# Minibinder substitutions against a bacterial methylated-DNA--[protein]-cysteine S-methyltransferase

A tryptophan, with two prolines nearby, is the landmark of the binding site on this bacterial methylated-DNA--[protein]-cysteine S-methyltransferase, a DNA repair enzyme. The starting design is a helical minibinder of 70 residues. Every structure here is predicted, and every binding outcome is inferred from those structures rather than measured.

Target sequence: MTSSPEPLHAVLAETALGWAGVALSPSGIRYATLFHRTREACKGELSACGADFEPDDRAGDIVHLLQGYARGEVSLDDYPVDIPAGGQLQRRVWSALRDVPRGETRSYGWLTRRIGEPPGAARAVGAAVGANPIPLWLPCHRIIGSDGSLHGFGGGLAMKQAILEAEGALPKSLL

Starting binder sequence: MKEPKNPIQKMLYGKFKFYFEEYLKTGEFSSYLENQVFQAKADPELREFPYDWVKEKHPEAVELFKKLVA

The two are predicted to dock like this:
Amino acid sequence: MTSSPEPLHAVLAETALGWAGVALSPSGIRYATLFHRTREACKGELSACGADFEPDDRAGDIVHLLQGYARGEVSLDDYPVDIPAGGQLQRRVWSALRDVPRGETRSYGWLTRRIGEPPGAARAVGAAVGANPIPLWLPCHRIIGSDGSLHGFGGGLAMKQAILEAEGALPKSLL
Amino acid sequence: MKEPKNPIQKMLYGKFKFYFEEYLKTGEFSSYLENQVFQAKADPELREFPYDWVKEKHPEAVELFKKLVA
Repeated sequence: MTSSPEPLHAVLAETALGWAGVALSPSGIRYATLFHRTREACKGELSACGADFEPDDRAGDIVHLLQGYARGEVSLDDYPVDIPAGGQLQRRVWSALRDVPRGETRSYGWLTRRIGEPPGAARAVGAAVGANPIPLWLPCHRIIGSDGSLHGFGGGLAMKQAILEAEGALPKSLL
Repeated sequence: MKEPKNPIQKMLYGKFKFYFEEYLKTGEFSSYLENQVFQAKADPELREFPYDWVKEKHPEAVELFKKLVA
């Protein structure tokens, strides 16, 4: 069986929050990791999701962006993404995540209304948020509970809090 | 084993395989696995792959996996 007609090239970066990376298609970022403690783990996730490690001319820009992002210095919100084909609800959810500006949060209820779904769809919307294939670059971490609770995050709630603090959306911890 | 129907399933299957095998190696049950187990319970399209894959590739871990999704 032939491989996918569209190659995915991995780029990894060591950042202040740990190792992160992406899988790049010709159109942009198709997959992203969160922060890993080791390069091996980050590389393993990218490999498991179908990326090879052939050089890509965009690598320098990606490394610079991830490192600056982890320091709270830059936004990832404008970099091209290549959202994988899938369910219509999922794609509408993922496409709307960038409607939440860096430094802000919104509720799951807000997101449900934003994409034109009735309140009864909130559970399915939450599931789609959690299935985001391109975290950080599509900012699912900016969706939180209406009571301010962080709910879930693929990298854990401590990482979600750290990311929101780095973006200026939450005050930094006093402890 | 069931082939992915679309690119998003392929990526989600790869992500689950990676994190489940990391859990088997390290014993650390990550917040990512908790979220993936929750997603599988909520999304019928993802429900069968984890069970089938674990039974095929890690039969010794089937009871552990059942406890995770219970």

Each mutant is made from the best design so far and compared with it. All substitutions are in the binder.

Mutant 1. The predicted affinity with K57M trails that of the starting design. Position 57 is in helix 3, and neither side chain keeps hold of the target, so the contacts do not explain the loss.

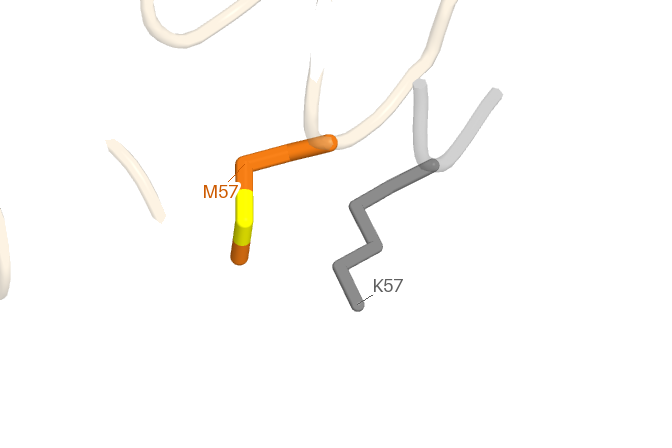
K57M, with the old side chain in gray and the new in orange; target residues, blue in other close-ups, are too distant to be drawn. Here and below, any dashes link polar atoms that lie close in one sampled model; the text counts only contacts that most of the models share.

Mutant 2. Checked in silico, I8F looks like a wash, and I8 stays. In helix 1, the isoleucine rests against the target's hydrophobic patch of P84, W94 and P133. Phenylalanine keeps these partners and adds target A85, G86, Q90 and A131, while binder N6 replaces P7 against A85. The wider footprint brings no evident benefit.

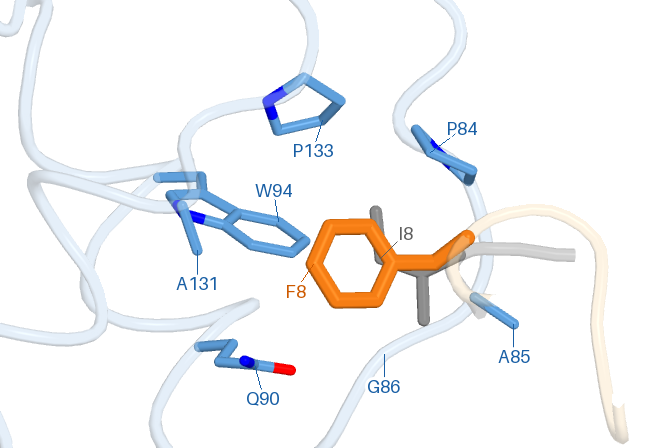
I8F among target P84, W94, P133 and their neighbours.

Mutant 3. If Y19H is applied, binding is expected to drop sharply. Binder Y19, in helix 1, lies against target H36 and E45 and hydrogen bonds to E45. The histidine mutant cannot be placed reliably on the target; its smaller, more polar ring may cover this surface poorly.

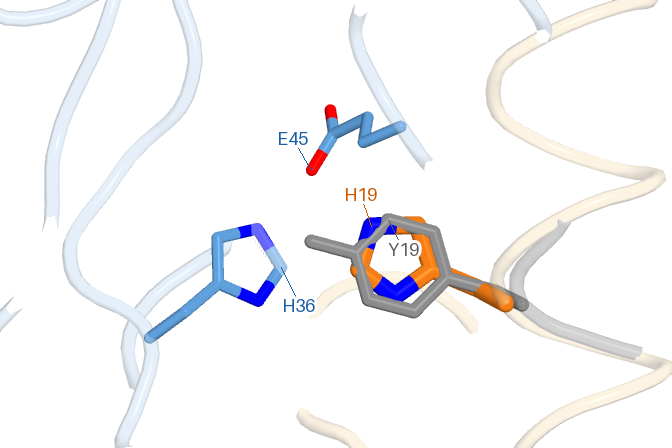
Y19H beside target H36 and E45.

Mutant 4. The substitution under evaluation is D43A, and the result is a looser predicted binder. This loop position has no lasting target contact before or after. The aspartate might support the loop's shape, but the interface offers no explanation.

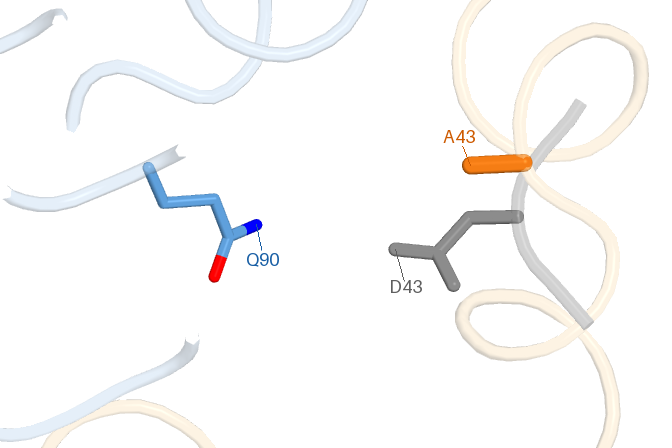
D43A, with target Q90.

Mutant 5. The I8Q mutant is predicted to bind the target worse. Glutamine still touches target W94, and its backbone hydrogen bonds to that of target A85, but packing against P84 and P133 is gone. A flexible, polar side chain probably suits these nonpolar rings less well.

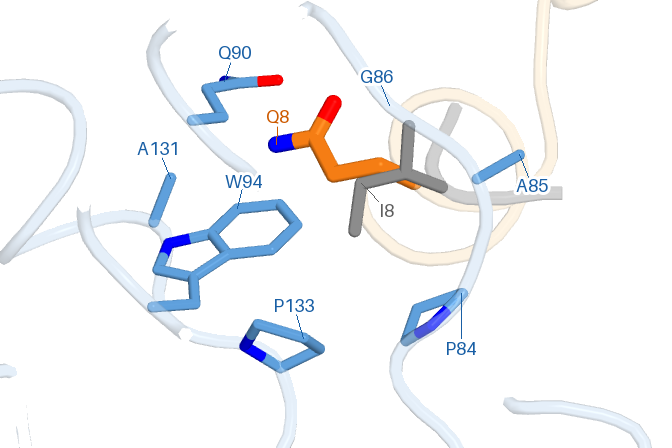
I8Q with target P84, A85, W94 and P133.

Mutant 6. Once I8M is made, the modelled interaction is severely undermined. Where isoleucine sits against target P84, W94 and P133, the methionine mutant has no dependable placement. Hydrophobicity alone seems insufficient, and the firmer shape of a branch or ring may matter.

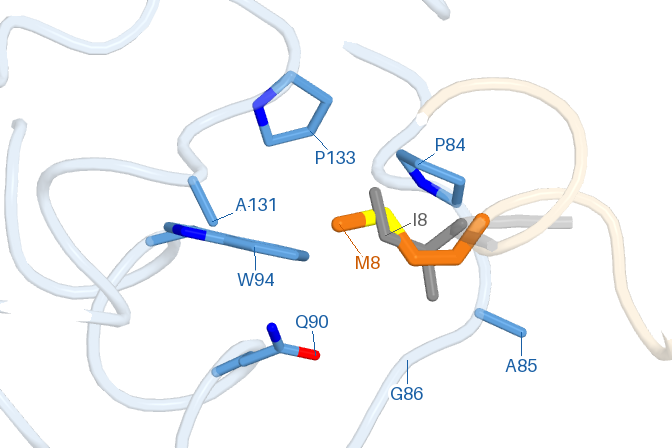
I8M near target P84, W94 and P133.

Mutant 7. The computed affinity with A42Y falls short of that of the best design so far. Binder A42, in helix 2, only grazes target A127, and with tyrosine the binding arrangement becomes uncertain. There may be too little room for a large ring.

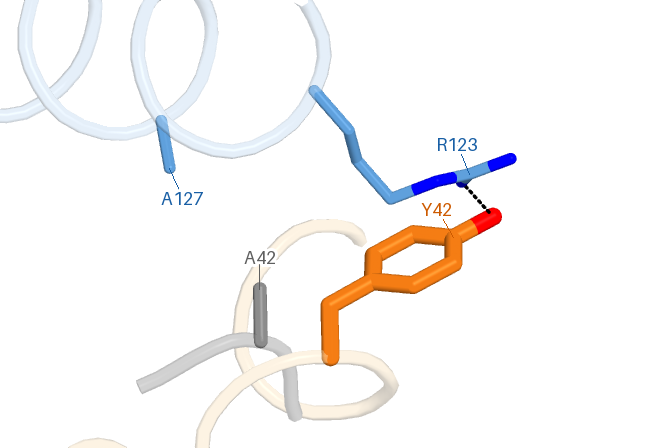
A42Y with target R123 and A127.

Mutant 8. In silico, Q39H looks like a major downgrade. Binder Q39 reaches from helix 2 to hydrogen bond with the backbone of target A127, whereas the mutant yields no trustworthy complex. Histidine, being more rigid, may be unable to put a donor in the same place.

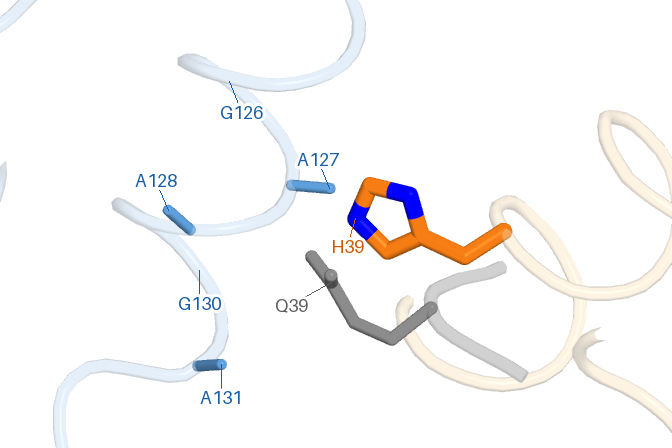
Q39H laid onto the earlier design's pose, with target G126, A127, A128, G130 and A131.

Mutant 9. If Y19R is introduced, predicted binding falls steeply. Arginine could in principle pair with target E45, but no reliable arrangement replaces the tyrosine's contacts with H36 and E45. A complementary charge apparently cannot stand in for the ring.

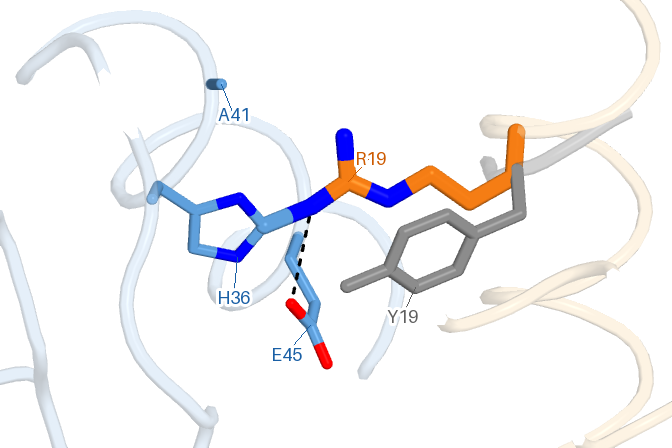
Y19R with target H36, A41 and E45.

Mutant 10. With I8Y, the binder is modelled as about as tight as the best design so far, and I8 stays. Tyrosine retains the packing on target P84, W94 and P133 and adds a hydrogen bond to the backbone of A131, while binder P7 loses touch with target A85. Again a ring is tolerated without a clear gain.

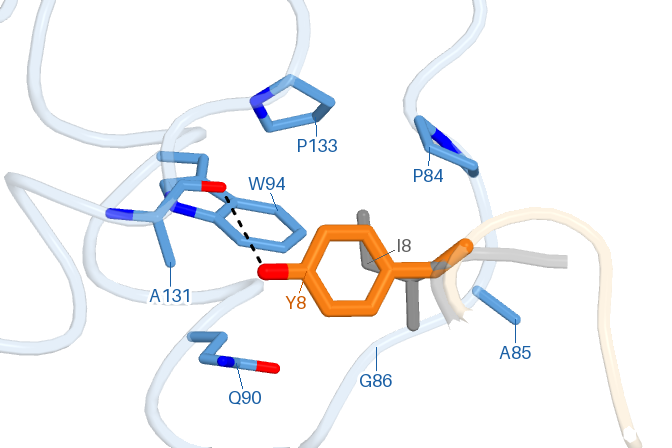
I8Y with target P84, W94, A131 and P133.

Mutant 11. The F18Y mutant is predicted to bind far worse. Binder F18, in helix 1, lies on a target helix at A41, G44 and E45, where the small alanine and glycine leave space for a ring. The mutant's placement is uncertain, but the added hydroxyl may be hard to accommodate on so close a surface.

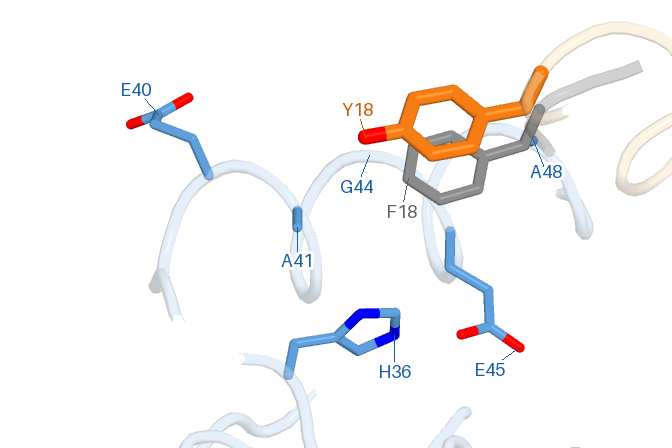
F18Y with target A41, G44, E45 and nearby residues.

Mutant 12. Once K41Q is made, the predicted interaction is greatly strengthened, and this mutant replaces the starting design as the best so far. Neither residue at this helix 2 position has a persistent target contact, but binder F38, one turn away, now settles against target G126 and A127. The effect is presumably indirect, perhaps through the seating of the helix or the removal of a positive charge.

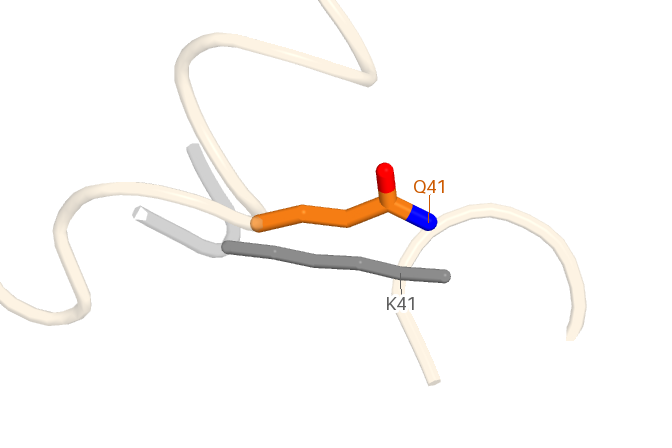
K41Q, with no target residue near enough to be drawn.

Mutant 13. The predicted affinity with I8M and F18Y together lags far behind that of the K41Q design. Binder M8 keeps target W94 and P133 and gains A131, but loses P84 and G86. Binder Y18 keeps target G44 and E45 and trades A41 for A48, while binder F38 comes away from target G126. The loss cannot be divided between the substitutions, though each fares badly alone in the starting design.

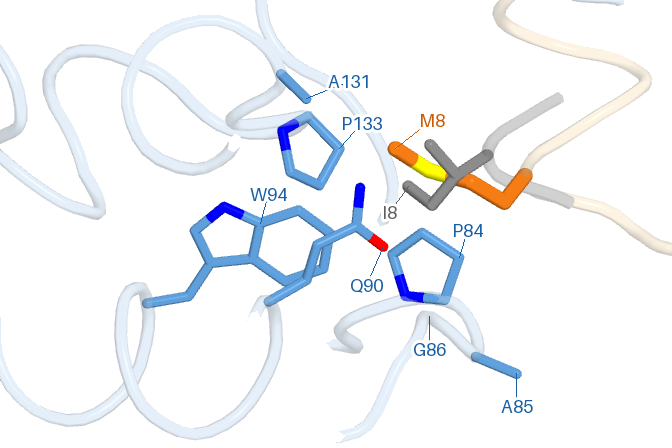
I8M in the double mutant, with target P84, G86, W94, A131 and P133.

Mutant 14. Checked computationally, Y19F looks like an upgrade, and it is carried forward with K41Q. In the K41Q design, binder Y19 hydrogen bonds to both target H36 and E45. Phenylalanine gives up those bonds but still lies against both residues. This suggests that the ring is what counts, and that the hydroxyl's bonds do not repay the cost of removing it from water.

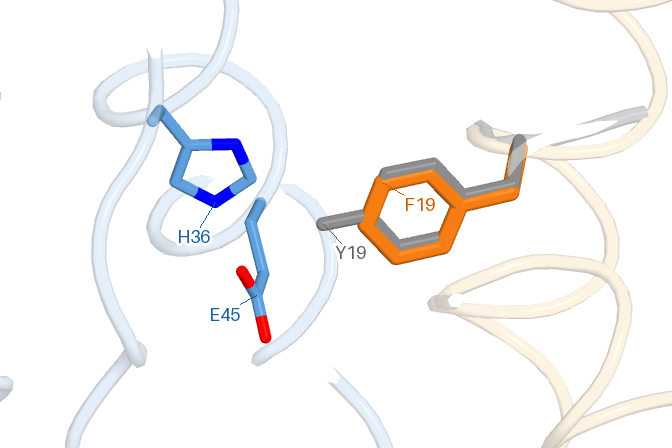
Y19F beside target H36 and E45.

Mutant 15. If F38Y is applied, binding is expected to stay roughly flat, so F38 is retained. Tyrosine preserves the packing on target G126 and A127 and adds a hydrogen bond to the backbone of R123. That bond may simply replace one with water.

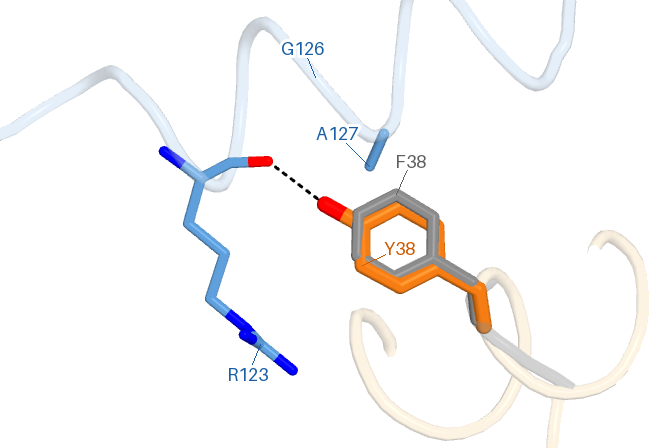
F38Y with target R123, G126 and A127.

Mutant 16. The substitution evaluated here is F19M, and it gives a much looser predicted binder. Methionine touches target E45 but no longer H36. Binder P7 also loses target P84, and binder F38 loses target G126. A flexible chain seems to lack the broad face needed to span H36 and E45.

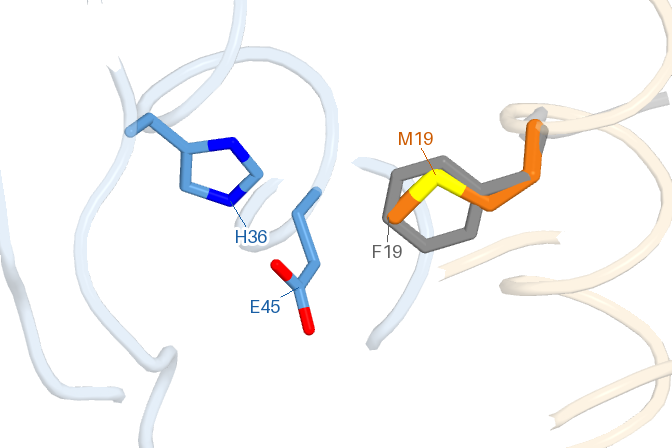
F19M beside target H36 and E45.

Mutant 17. The mutant combining F19Y and Y32F is predicted to bind worse. Binder Y19 regains its hydrogen bond to target E45. In helix 2, binder F32 keeps target H36, G154 and G155, including the backbone hydrogen bond with G154, but loses the tyrosine's contact with L34 and its bond to the F35 backbone. Binder L12 and F38 also lose target A131 and G126, respectively. Undoing Y19F could account for the decline, so the effect of Y32F alone is unknown.

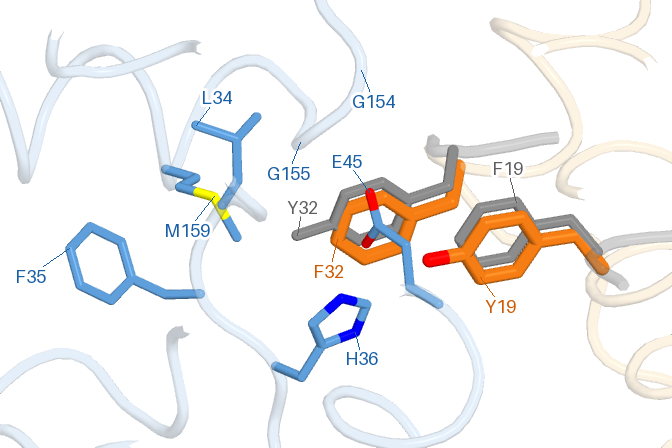
Y32F and F19Y with target L34, F35, H36, E45, G154 and G155.

Mutant 18. Once Q9R and P50V are made, the computed interaction is strengthened, and both are kept. Position 9 in helix 1 and position 50 in helix 3 have no stable target contact before or after, so the contacts leave the gain unexplained. A change in charge or helix geometry is possible, but neither substitution is tested alone.

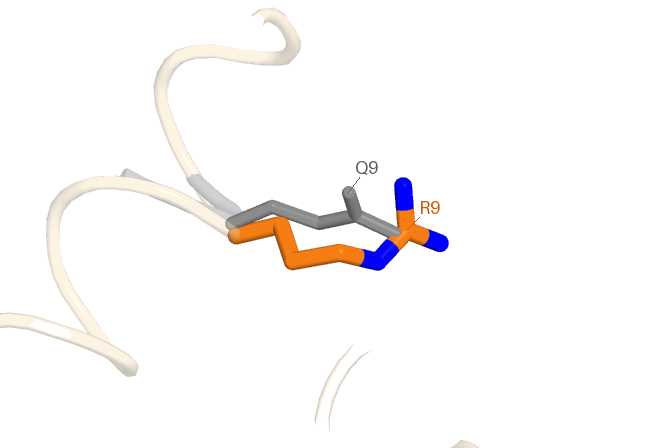
Q9R, with no target residue near enough to be drawn.

The best design overall is mutant 18, which carries Q9R, Y19F, K41Q and P50V. It is predicted to bind far better than the starting design, and its interface is modelled with confidence.

Final binder sequence: MKEPKNPIRKMLYGKFKFFFEEYLKTGEFSSYLENQVFQAQADPELREFVYDWVKEKHPEAVELFKKLVA

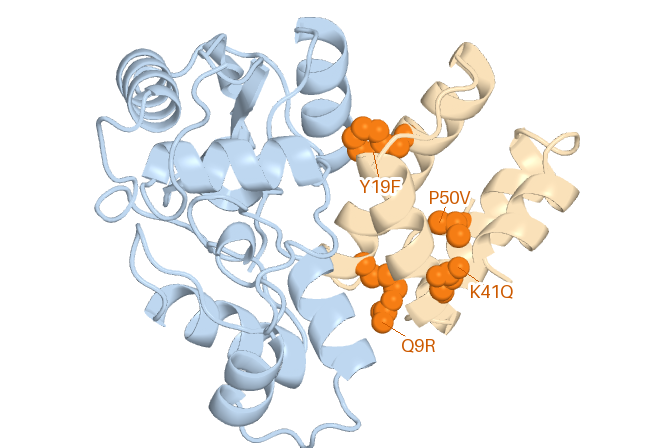
The whole final complex, with the target in pale blue, the binder in pale orange and the side chains that differ from the start as orange spheres.

The predictions favor an interface carried by two binder helices. Helix 1 mainly supplies packing. Position 8 meets target P84, W94 and P133, where isoleucine serves about as well as phenylalanine or tyrosine. Phenylalanine is the preferred residue among those tried at position 18, over target A41, G44 and E45, and at position 19, against target H36 and E45. Binder M11 lies on target Y31 and P133, binder L12 touches target A131, and binder K15 forms a salt bridge with target E45, though none of these three is varied.

Helix 2 mainly hydrogen bonds to the target's backbone: binder S31 to target G154 through G156, Y32 to F35 and G154, N35 to G130, and Q39 to A127. Of these, only Q39 is tested alone, and glutamine is strongly favored over histidine. Binder position 38 accepts phenylalanine or tyrosine against target G126 and A127. Away from direct contact, the predictions favor glutamine at 41 and the pair R9 and V50.

The predictions argue against methionine or glutamine at binder position 8, tyrosine at 18 or 42, and histidine, arginine or methionine at 19. They also disfavor D43A and K57M, so a position without target contacts is not automatically free to change. On this target, well-fitting branched and aromatic side chains appear to count for more than extra contacts or added hydroxyl bonds.